Q: Which surface of the target does the binder cover?

A: A mostly helical face with adjoining loops, mixing nonpolar and charged side chains. The target is an alkylhydroperoxidase AhpD family core domain protein from Desulfitobacteriaceae, and the binder is a nanobody. Nothing here is measured: structures and effects on binding are all predictions.

Q: Here are the sequences, each numbered sequentially rather than by an antibody scheme.

Target: MPNVELLSEDSVSPEVQEIFAQLKEKHGEIPAPFRAMAHHPKYLKLVLNKMETVMGSDVLDLPTKLAIAFAVSTLNKCDFCISMYAKQLHGVGFTEQQLIEILAVIDFVTAMNHFNNGMLVKPE

Starting binder: EVQLQASGGGLVQAGGSLRLSCAASRSIPSPYISGWYRQAPGKQRELVASIWSRNKTYYPDSVKGRFAISRDNAENTVYLQMNSLKPEDTAVYYCNTFTFAFVDFWGQGTQVTVSS

The two are predicted to dock like this:
């Protein structure tokens, strides 16, 4: 059960109604995270703008950004994000073996992080 | 409510061509990744083409050079041009689209049958 009400179009201020209308126009529905964020309209607007800017930019190719997003989501244990980014990685042609290799890199780097932190190894 | 409808399937002889269309019931205003998948009886669904920008596409080796995906945002339509068709291409073809907001839409499939 979410810690805040997932707001619906019928229960929000005119400002949020306008935001929700734009969300439905741009994305077809209002996903639950944004319904929760709608308690703070300014923050919701910032998040929506950031998402479009970051994932819509061509500076890094999309498969690279998706691999990064999948790795971050895995480390933060976000099941929603892990599932969605894995689907999108498949959608741009990643194989199951490639997904496992992403996890193998995460595992190796995380182990080295634990070792260096535990031994207080610093750059010289 | 957005619904995708795949169309353009049918019976075609080997070596022939078909053009599949995937139309949305209304605009999908921020299409992100669009793709075509196929599923033959007893097999898993497989990706056969995807597009995420005007010049960024993916094709598996089994169809590369024969299939071409394109997207017309003005008409909210995704196309799959299939050339040099083989009996192995026989399947139900499905389209999907993702948006940046983690929403994906799937269409009903269209049957493609390639006779030898």
């Amino acid at each position: 059960m979410p810690n805040v009400e997932l707001l619906s179009e019928d229960s929000v201020s005119p400002e949020v109604q306008e935001i929700f209308a734009q969300l439905k126009e741009k994305h077809g529905e209002i996903p639950a995270p944004f319904r929760a964020m709608a308690h703070h309209p300014k923050y919701l607007k910032l998040v929506l703008n950031k998402m479009e800017t970051v994932m819509g930019s061509d500076v890094l190719d999309l498969p690279t950004k998706l691999a990064i997003a999948f790795a971050v989501s895995t480390l933060n244990k976000c099941d929603f994000c892990i599932s969605m980014y894995a689907k999108q990685l498949h959608g741009v042609g990643f194989t199951e073996q490639q997904l496992i290799e992403i996890l193998a890199v995460i595992d190796f780097v995380t182990a080295m992080n634990h070792f260096n932190n535990g031994m207080l190894v610093k750059p010289e | 409510e957005v619904q995708l409808q795949a169309s353009g399937g049918g019976l075609v002889q080997a070596g022939g061509s078909l053009r599949l269309s995937c139309a949305a019931s209304r605009s999908i205003p921020s299409p992100y990744i669009s793709g075509w998948y196929r599923q033959a009886p007893g097999k898993q669904r497989e990706l056969v083409a995807s597009i995420w920008s005007r010049n960024k596409t993916y094709y598996p080796d089994s169809v590369k050079g024969r299939f071409a995906i394109s997207r017309d945002n003005a008409e909210n339509t995704v196309y799959l041009q299939m050339n040099s068709l083989k009996p192995e291409d026989t399947a139900v073809y499905y389209c999907n689209t993702f948006t940046f907001a983690f929403v994906d839409f799937w269409g009903q499939g269209t049957q493609v049958t390639v006779s030898s």

In the binder's CDR3, Ala101 lies on target His27, and Phe102 on target Phe80, Met84 and Tyr85. Are Ala101 to His and Phe102 to Lys likely to make the binder stickier?

A: No, likely less sticky than the start, which remains the running best. No reliable pose emerges. Crowding at 101 or a charge beside a largely nonpolar patch could be responsible.

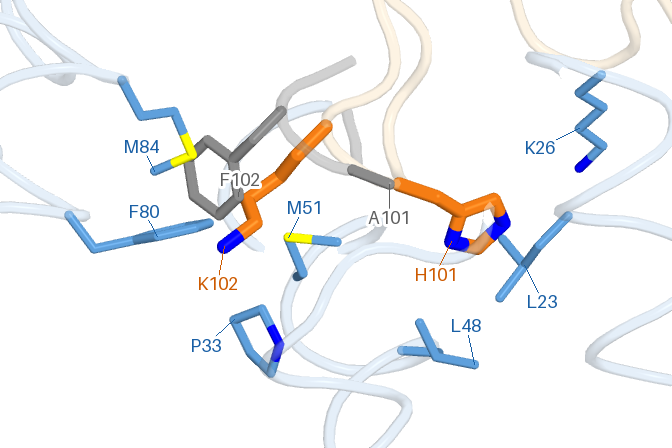
Ala101 to His and Phe102 to Lys near target Met51, Phe80 and Met84, with old side chains gray, new ones orange and target residues blue. These views use one predicted model apiece and draw its polar contacts as dashes; the description keeps to bonds found in a majority of the models.

Q: Binder Ser30 in CDR1 shares a backbone hydrogen bond with target Lys26, and Ser50 in CDR2 bonds to target Gly91's backbone. Are Ser30 to Asn and Ser50 to Met likely to harm binding?

A: Yes, likely very harmful, and the complex cannot be placed with confidence. Methionine lacks serine's hydroxyl and may not fit so near the target backbone, though Asn30 could contribute.

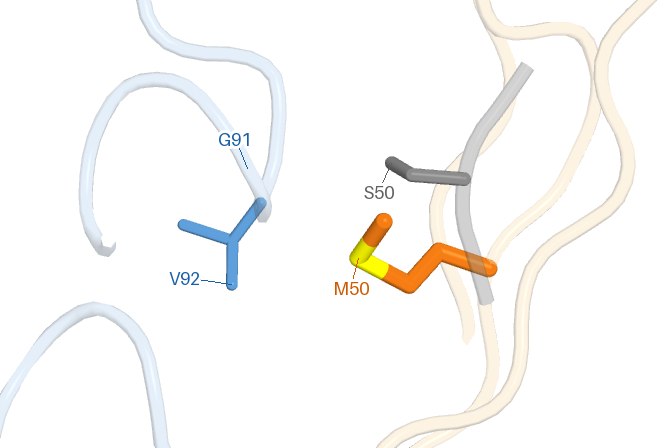
Ser50 to Met beside target Gly91 and Val92.

Q: In CDR3, binder Phe100 rests on target Met55 and Gly56, and Val103 on target Glu29. Does predicted binding rise after Phe100 to Met and Val103 to His?

A: No, it stays about flat, so neither is kept. Met100 meets target Met51, Glu52 and Met55, and His103 hydrogen-bonds to Glu29. Binder Tyr32 loses Met55, so gains and losses may cancel.

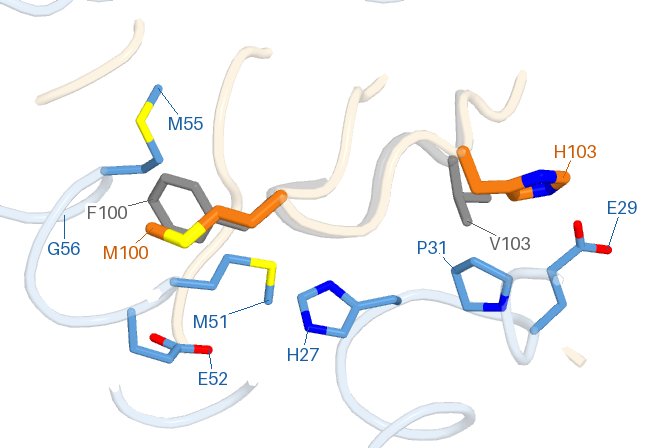
Phe100 to Met and Val103 to His near target Glu29, Met51 and Met55.

Q: Binder Ile33 in CDR1 touches target Leu62, Gln88 and Val92, and Tyr58 in CDR2 covers target Val92 and Gly93. Is the binder predicted to bind better with Ile33 to Leu and Tyr58 to Phe?

A: Yes, better, and this becomes the running best. Leu33 trades Leu62 for Gly91, while Phe58 keeps the same partners. Binder Tyr32 gains a hydrogen bond to target Gln88, and binder Trp52 one to target Asp61, which binder Lys56 now also reaches. The pair may seat both loops more snugly, but their effects cannot be separated.

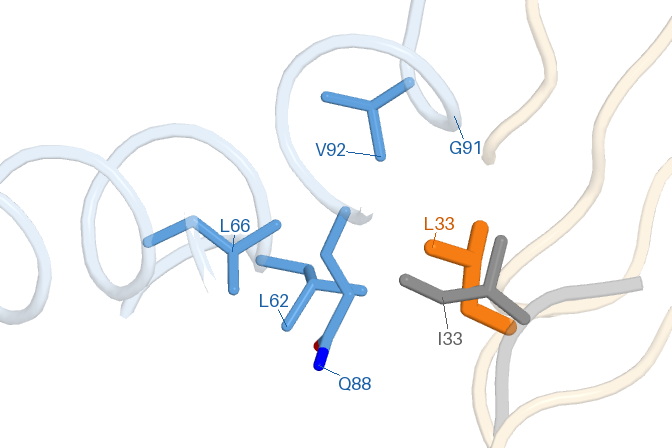
Ile33 to Leu among target Leu62, Gln88, Gly91 and Val92.

Q: Binder Leu33 now sits against target Gln88, Gly91 and Val92, and Ser50 bonds to Gly91. Are Leu33 to Tyr and Ser50 to Trp likely to make it stickier?

A: No, likely far less sticky, with no dependable pose. Two large rings probably overfill the space around target Gly91.

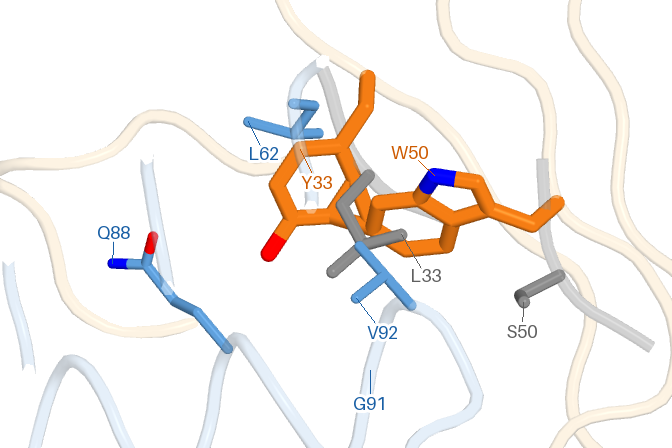
Leu33 to Tyr and Ser50 to Trp near target Gln88, Gly91 and Val92.

Q: Binder Tyr32 touches target Leu62 and hydrogen-bonds to Gln88, while Thr99 in CDR3 bonds to target His27. Are Tyr32 to Asn and Thr99 to Ser likely to be harmful?

A: Yes, likely harmful. Ser99 preserves the bond, but Asn32 makes no lasting contact. That suggests the tyrosine's reach is what is missed.

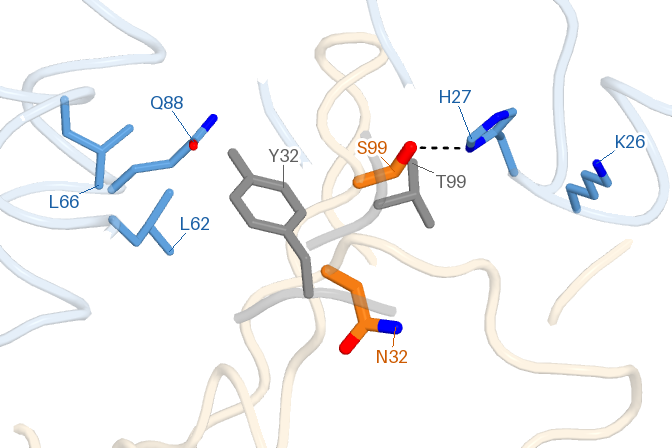
Tyr32 to Asn and Thr99 to Ser near target His27, Leu62 and Gln88.

Q: Binder Lys56 in CDR2 forms a salt bridge with target Asp61, and Phe100 lies over target Glu52, Met55 and Gly56. Does computed binding rise after Lys56 to Arg and Phe100 to Val?

A: No, it stays roughly level, and the running best stands. Arg56 keeps the bridge, and Val100 touches target Met51 and Met55. Each apparently does the old residue's job.

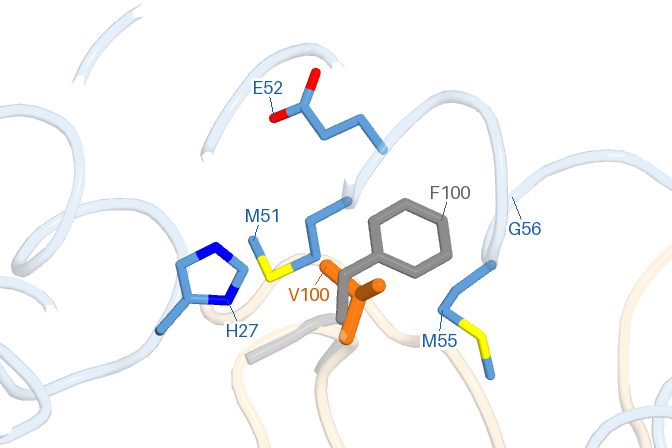
Phe100 to Val near target Met51, Glu52 and Met55.

Q: Binder Trp52 in CDR2 bonds to target Asp61 and covers Leu62, Pro63 and Val92. Binder Phe98 in CDR3 rests on target Met84, Lys87 and Gln88. Is modelled binding better with Trp52 to Leu and Phe98 to Leu?

A: No, much worse, and the pose becomes uncertain. Leucine offers neither a broad ring nor a hydrogen-bond donor, so either site could lose its grip.

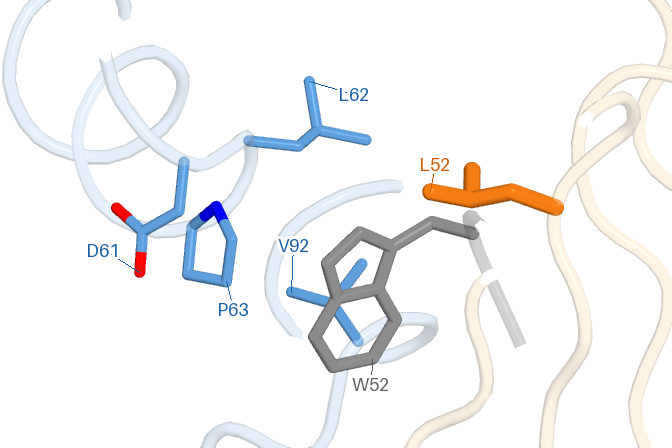
Trp52 to Leu beside target Asp61, Leu62, Pro63 and Val92.

Q: Binder Phe58 covers target Val92 and Gly93, and Phe102 meets target Met84 and Tyr85. Are Phe58 to Pro and Phe102 to Tyr likely to make it stickier?

A: No, likely less sticky, without a trustworthy pose. Proline removes a ring and may distort the binder's strand, though the added hydroxyl at 102 cannot be ruled out.

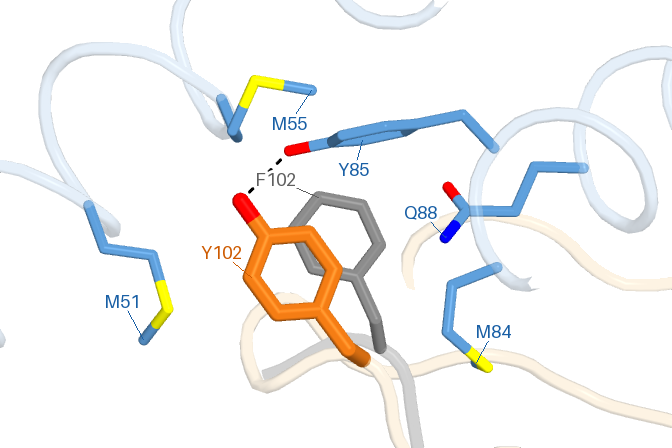
Phe102 to Tyr near target Met84, Tyr85 and Gln88.

Q: Binder Phe100 touches target Glu52, Met55 and Gly56, and Phe102 touches target Met84 and Tyr85. Are Phe100 to Trp and Phe102 to Gly likely to hurt?

A: No, likely neutral, and neither carries forward. Trp100 touches only Glu52, and Gly102 just grazes target Met84 and Gln88. Losing that packing at little cost suggests neither phenylalanine is an anchor.

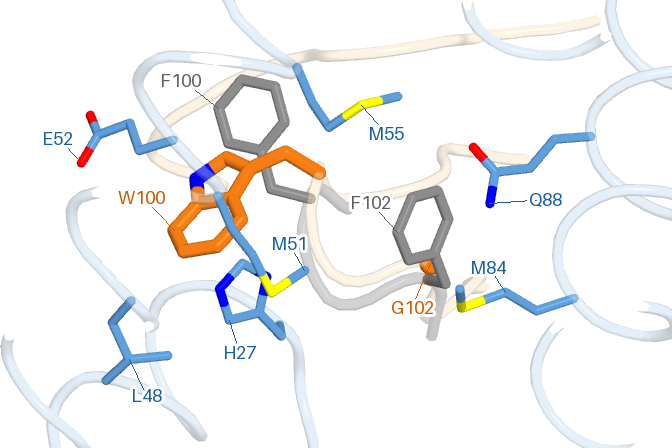
Phe100 to Trp and Phe102 to Gly near target Glu52, Met55 and Met84.

Q: Binder Lys56 pairs with target Asp61, and Phe98 lies along target Met84, Lys87 and Gln88. Does predicted binding rise after Lys56 to Glu and Phe98 to Tyr?

A: No, it hardly moves, so the running best is unchanged. Glu56 scarcely reaches Asp61, binder Trp52 loses its bond there, and Tyr98 keeps Met84 and Gln88. A new salt bridge from binder Arg54 to target Asp58 may compensate.

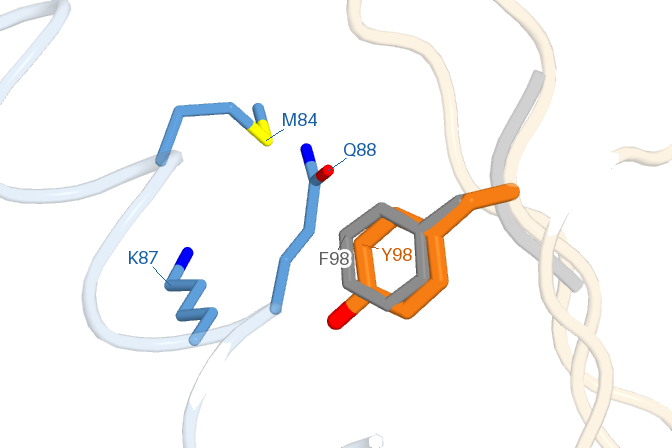
Phe98 to Tyr beside target Met84, Lys87 and Gln88.

Q: Binder Arg26 in CDR1 has no stable target contact, and Phe100 sits on target Glu52, Met55 and Gly56. Is binding expected to be better with Arg26 to Asn and Phe100 to Leu?

A: Yes, better, and both enter the running best. Leu100 keeps those partners and adds target Met51, while Asn26 makes no consistent contact. Leucine may suit the methionines, but Met100 and Val100 also reached Met51 in variants that gained nothing. Removing a positive charge near the target's lysines could matter too.

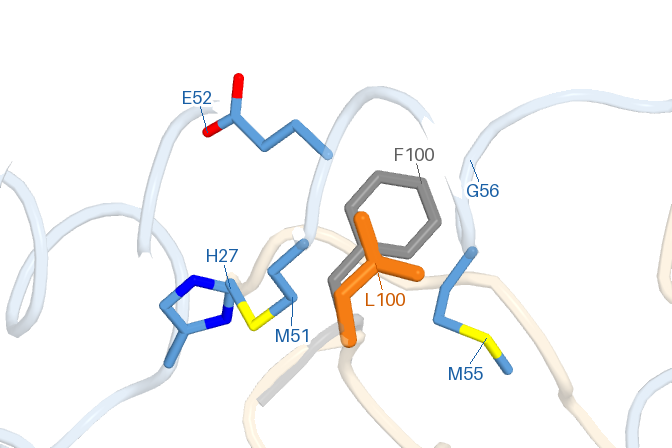
Phe100 to Leu among target Met51, Glu52, Met55 and Gly56.

Q: Binder Phe102 now contacts target Phe80, Met84 and Tyr85, and Val103 contacts target His27 and Glu29. Are Phe102 to Gly and Val103 to Gly likely to make it stickier?

A: No, likely unchanged, so they are set aside. The glycines only brush Met84 and His27, and binder Phe98 leaves Met84. A salt bridge between binder Asp104 and target Lys87 appears and may offset the loss.

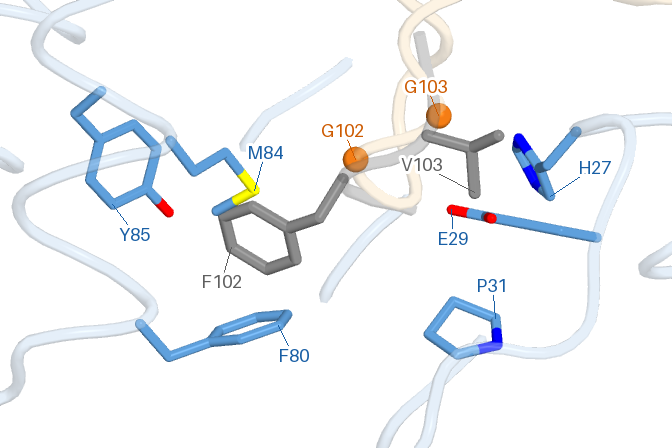
Phe102 to Gly and Val103 to Gly near target His27, Glu29, Phe80 and Met84.

Q: Binder Phe58 spans target Val92 and Gly93, and Phe102 lies on target Phe80, Met84 and Tyr85. Are Phe58 to Val and Phe102 to Tyr likely to be harmful?

A: Yes, likely harmful. Tyr102 keeps all its partners, whereas Val58 loses Gly93. The missing ring at 58 is a plausible cause, although Tyr102 also accompanied Pro58 and could contribute both times.

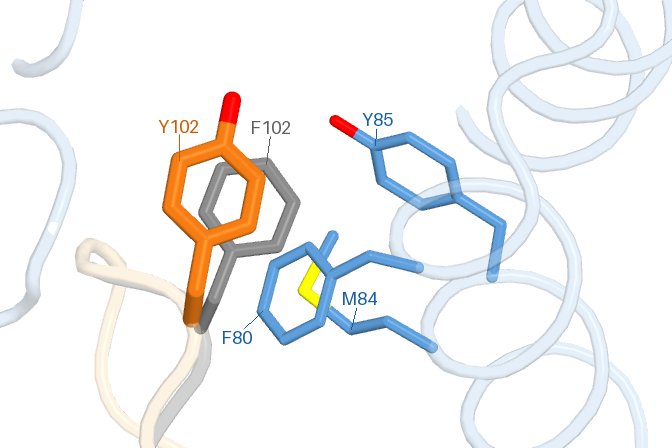
Phe102 to Tyr beside target Phe80, Met84 and Tyr85.

Q: Binder Ser50 bonds to target Gly91's backbone, and Phe58 covers the neighboring Val92 and Gly93. Does computed binding rise after Ser50 to Asn and Phe58 to Tyr?

A: No, it falls sharply. Asn50 keeps the bond and presses on Gly91, Tyr58 keeps its partners, and binder Tyr32 loses target Leu62. The contacts hardly explain so large a drop. Every variant enlarging Ser50 fares badly, which suggests a tight space, though this one also reverses a retained substitution at 58.

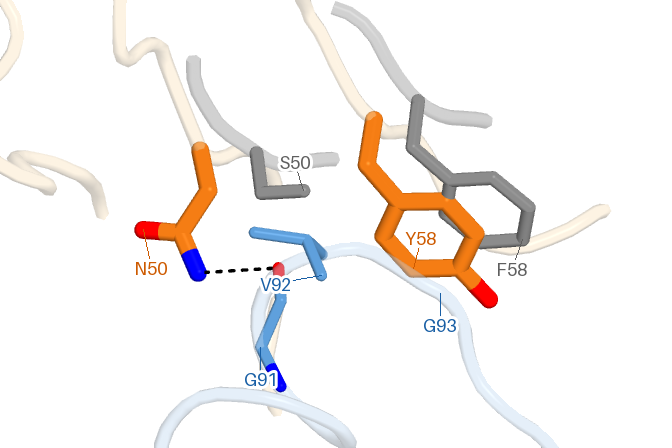
Ser50 to Asn and Phe58 to Tyr beside target Gly91, Val92 and Gly93.

Q: Binder Pro29 in CDR1 skims target Glu25 and Lys26, and Phe102 rests on target Phe80, Met84 and Tyr85. Is predicted binding better with Pro29 to Ile and Phe102 to Gly?

A: Yes, better, making this the running best. Ile29 has no persistent contact and Gly102 hardly any, but binder Ser27 now hydrogen-bonds to target Glu25. Removing the proline may free CDR1 to settle there. The earlier Gly102 variants were neutral, which points toward position 29 without isolating it.

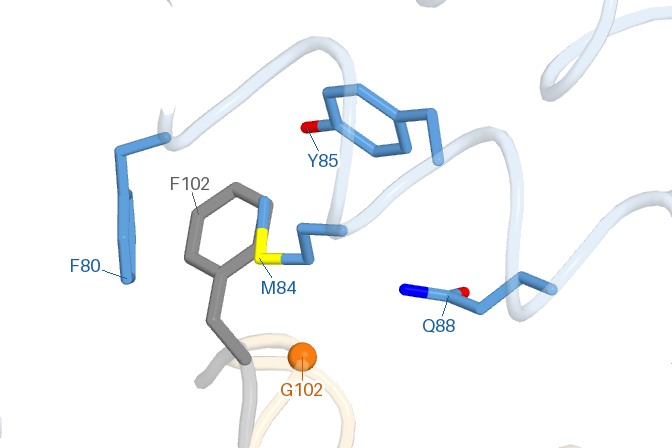
Phe102 to Gly near target Phe80, Met84, Tyr85 and Gln88.

Q: Binder Leu33 meets target Gln88, Gly91 and Val92. Binder Trp52 bonds to target Asp61 and covers Leu62, Pro63 and Val92. Are Leu33 to Asn and Trp52 to Tyr likely to make it stickier?

A: No, likely much less sticky. Asn33 makes only glancing contacts, and Tyr52 keeps the packing but loses the bond. Binder Leu47 and Lys56 also lose target Gly91 and Asp61, respectively. A polar residue at 33 and a smaller ring at 52 probably loosen this whole cluster.

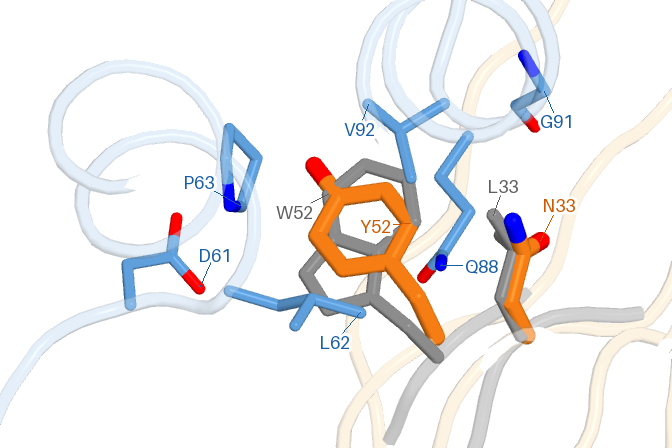
Leu33 to Asn and Trp52 to Tyr near target Asp61, Leu62, Gln88 and Val92.

Q: Binder Ile28 in CDR1 leans on target His27, and Leu100 on target Met55. Are Ile28 to Val and Leu100 to Pro likely to harm binding?

A: Yes, likely harmful. Val28 only skirts target Glu25 through Gly28, and Pro100 exchanges Met55 for His27. Weaker CDR1 packing or a constrained CDR3 could explain it, since the Trp100 variant lost Met55 without penalty.

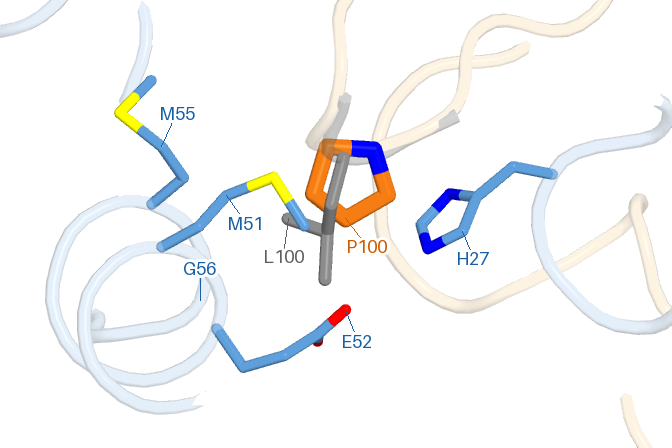
Leu100 to Pro near target His27, Met51 and Met55.

Q: Binder Asn26 now hydrogen-bonds to target Glu25's backbone, and Ala101 touches target His27 and Met51. Does predicted binding rise after Asn26 to Arg and Ala101 to Asn?

A: No, it falls steeply. Arg26 puts a positive charge near target Lys24, while binder Ser27 loses some of its hold on Glu25 and Ile28 leaves His27. Repulsion may dislodge CDR1. Asn101 adds target Pro31, but may be too large or polar for that spot.

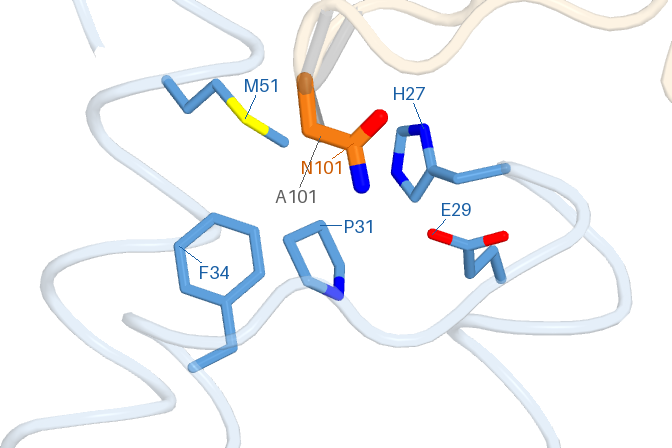
Ala101 to Asn among target His27, Pro31, Phe34 and Met51.

Q: Which design is best overall?

A: The one carrying Arg26 to Asn, Pro29 to Ile, Ile33 to Leu, Tyr58 to Phe, Phe100 to Leu and Phe102 to Gly. It is predicted to bind far better than the start, with a confidently modelled interface.

Final binder: EVQLQASGGGLVQAGGSLRLSCAASNSIISPYLSGWYRQAPGKQRELVASIWSRNKTFYPDSVKGRFAISRDNAENTVYLQMNSLKPEDTAVYYCNTFTLAGVDFWGQGTQVTVSS

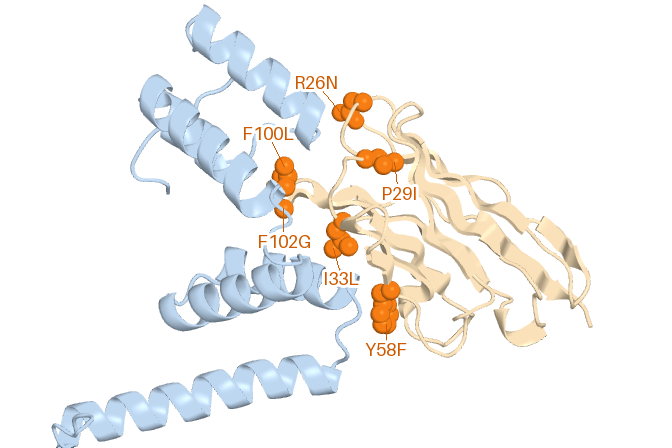
The final complex, with the target pale blue, the binder pale orange and side chains that differ from the start as orange spheres.

Q: What does this target want from a binder?

A: Substitutions came in pairs, so single positions remain inferences. Around target Asp61 to Pro63 and Gln88 to Gly93, the predictions favor close packing with a few hydrogen bonds, from binder Tyr32, Leu33, a small Ser50, Trp52 and Phe58. Along target Glu25 to His27, they favor neutral Asn26, Ser27, Ile28 and no proline at 29, with a hydroxyl at binder 99 and a small Ala101.

The predictions leave more freedom elsewhere in the binder. Position 56 takes either charge, 98 takes Phe or Tyr, 100 takes several nonpolar side chains with Leu in the best design, and 102 and 103 can be glycine. They disfavor enlarging 50 or 101, shrinking the rings at 32, 52 or 58, a bulky or polar residue at 33, proline at 100, and a positive charge near target Lys24.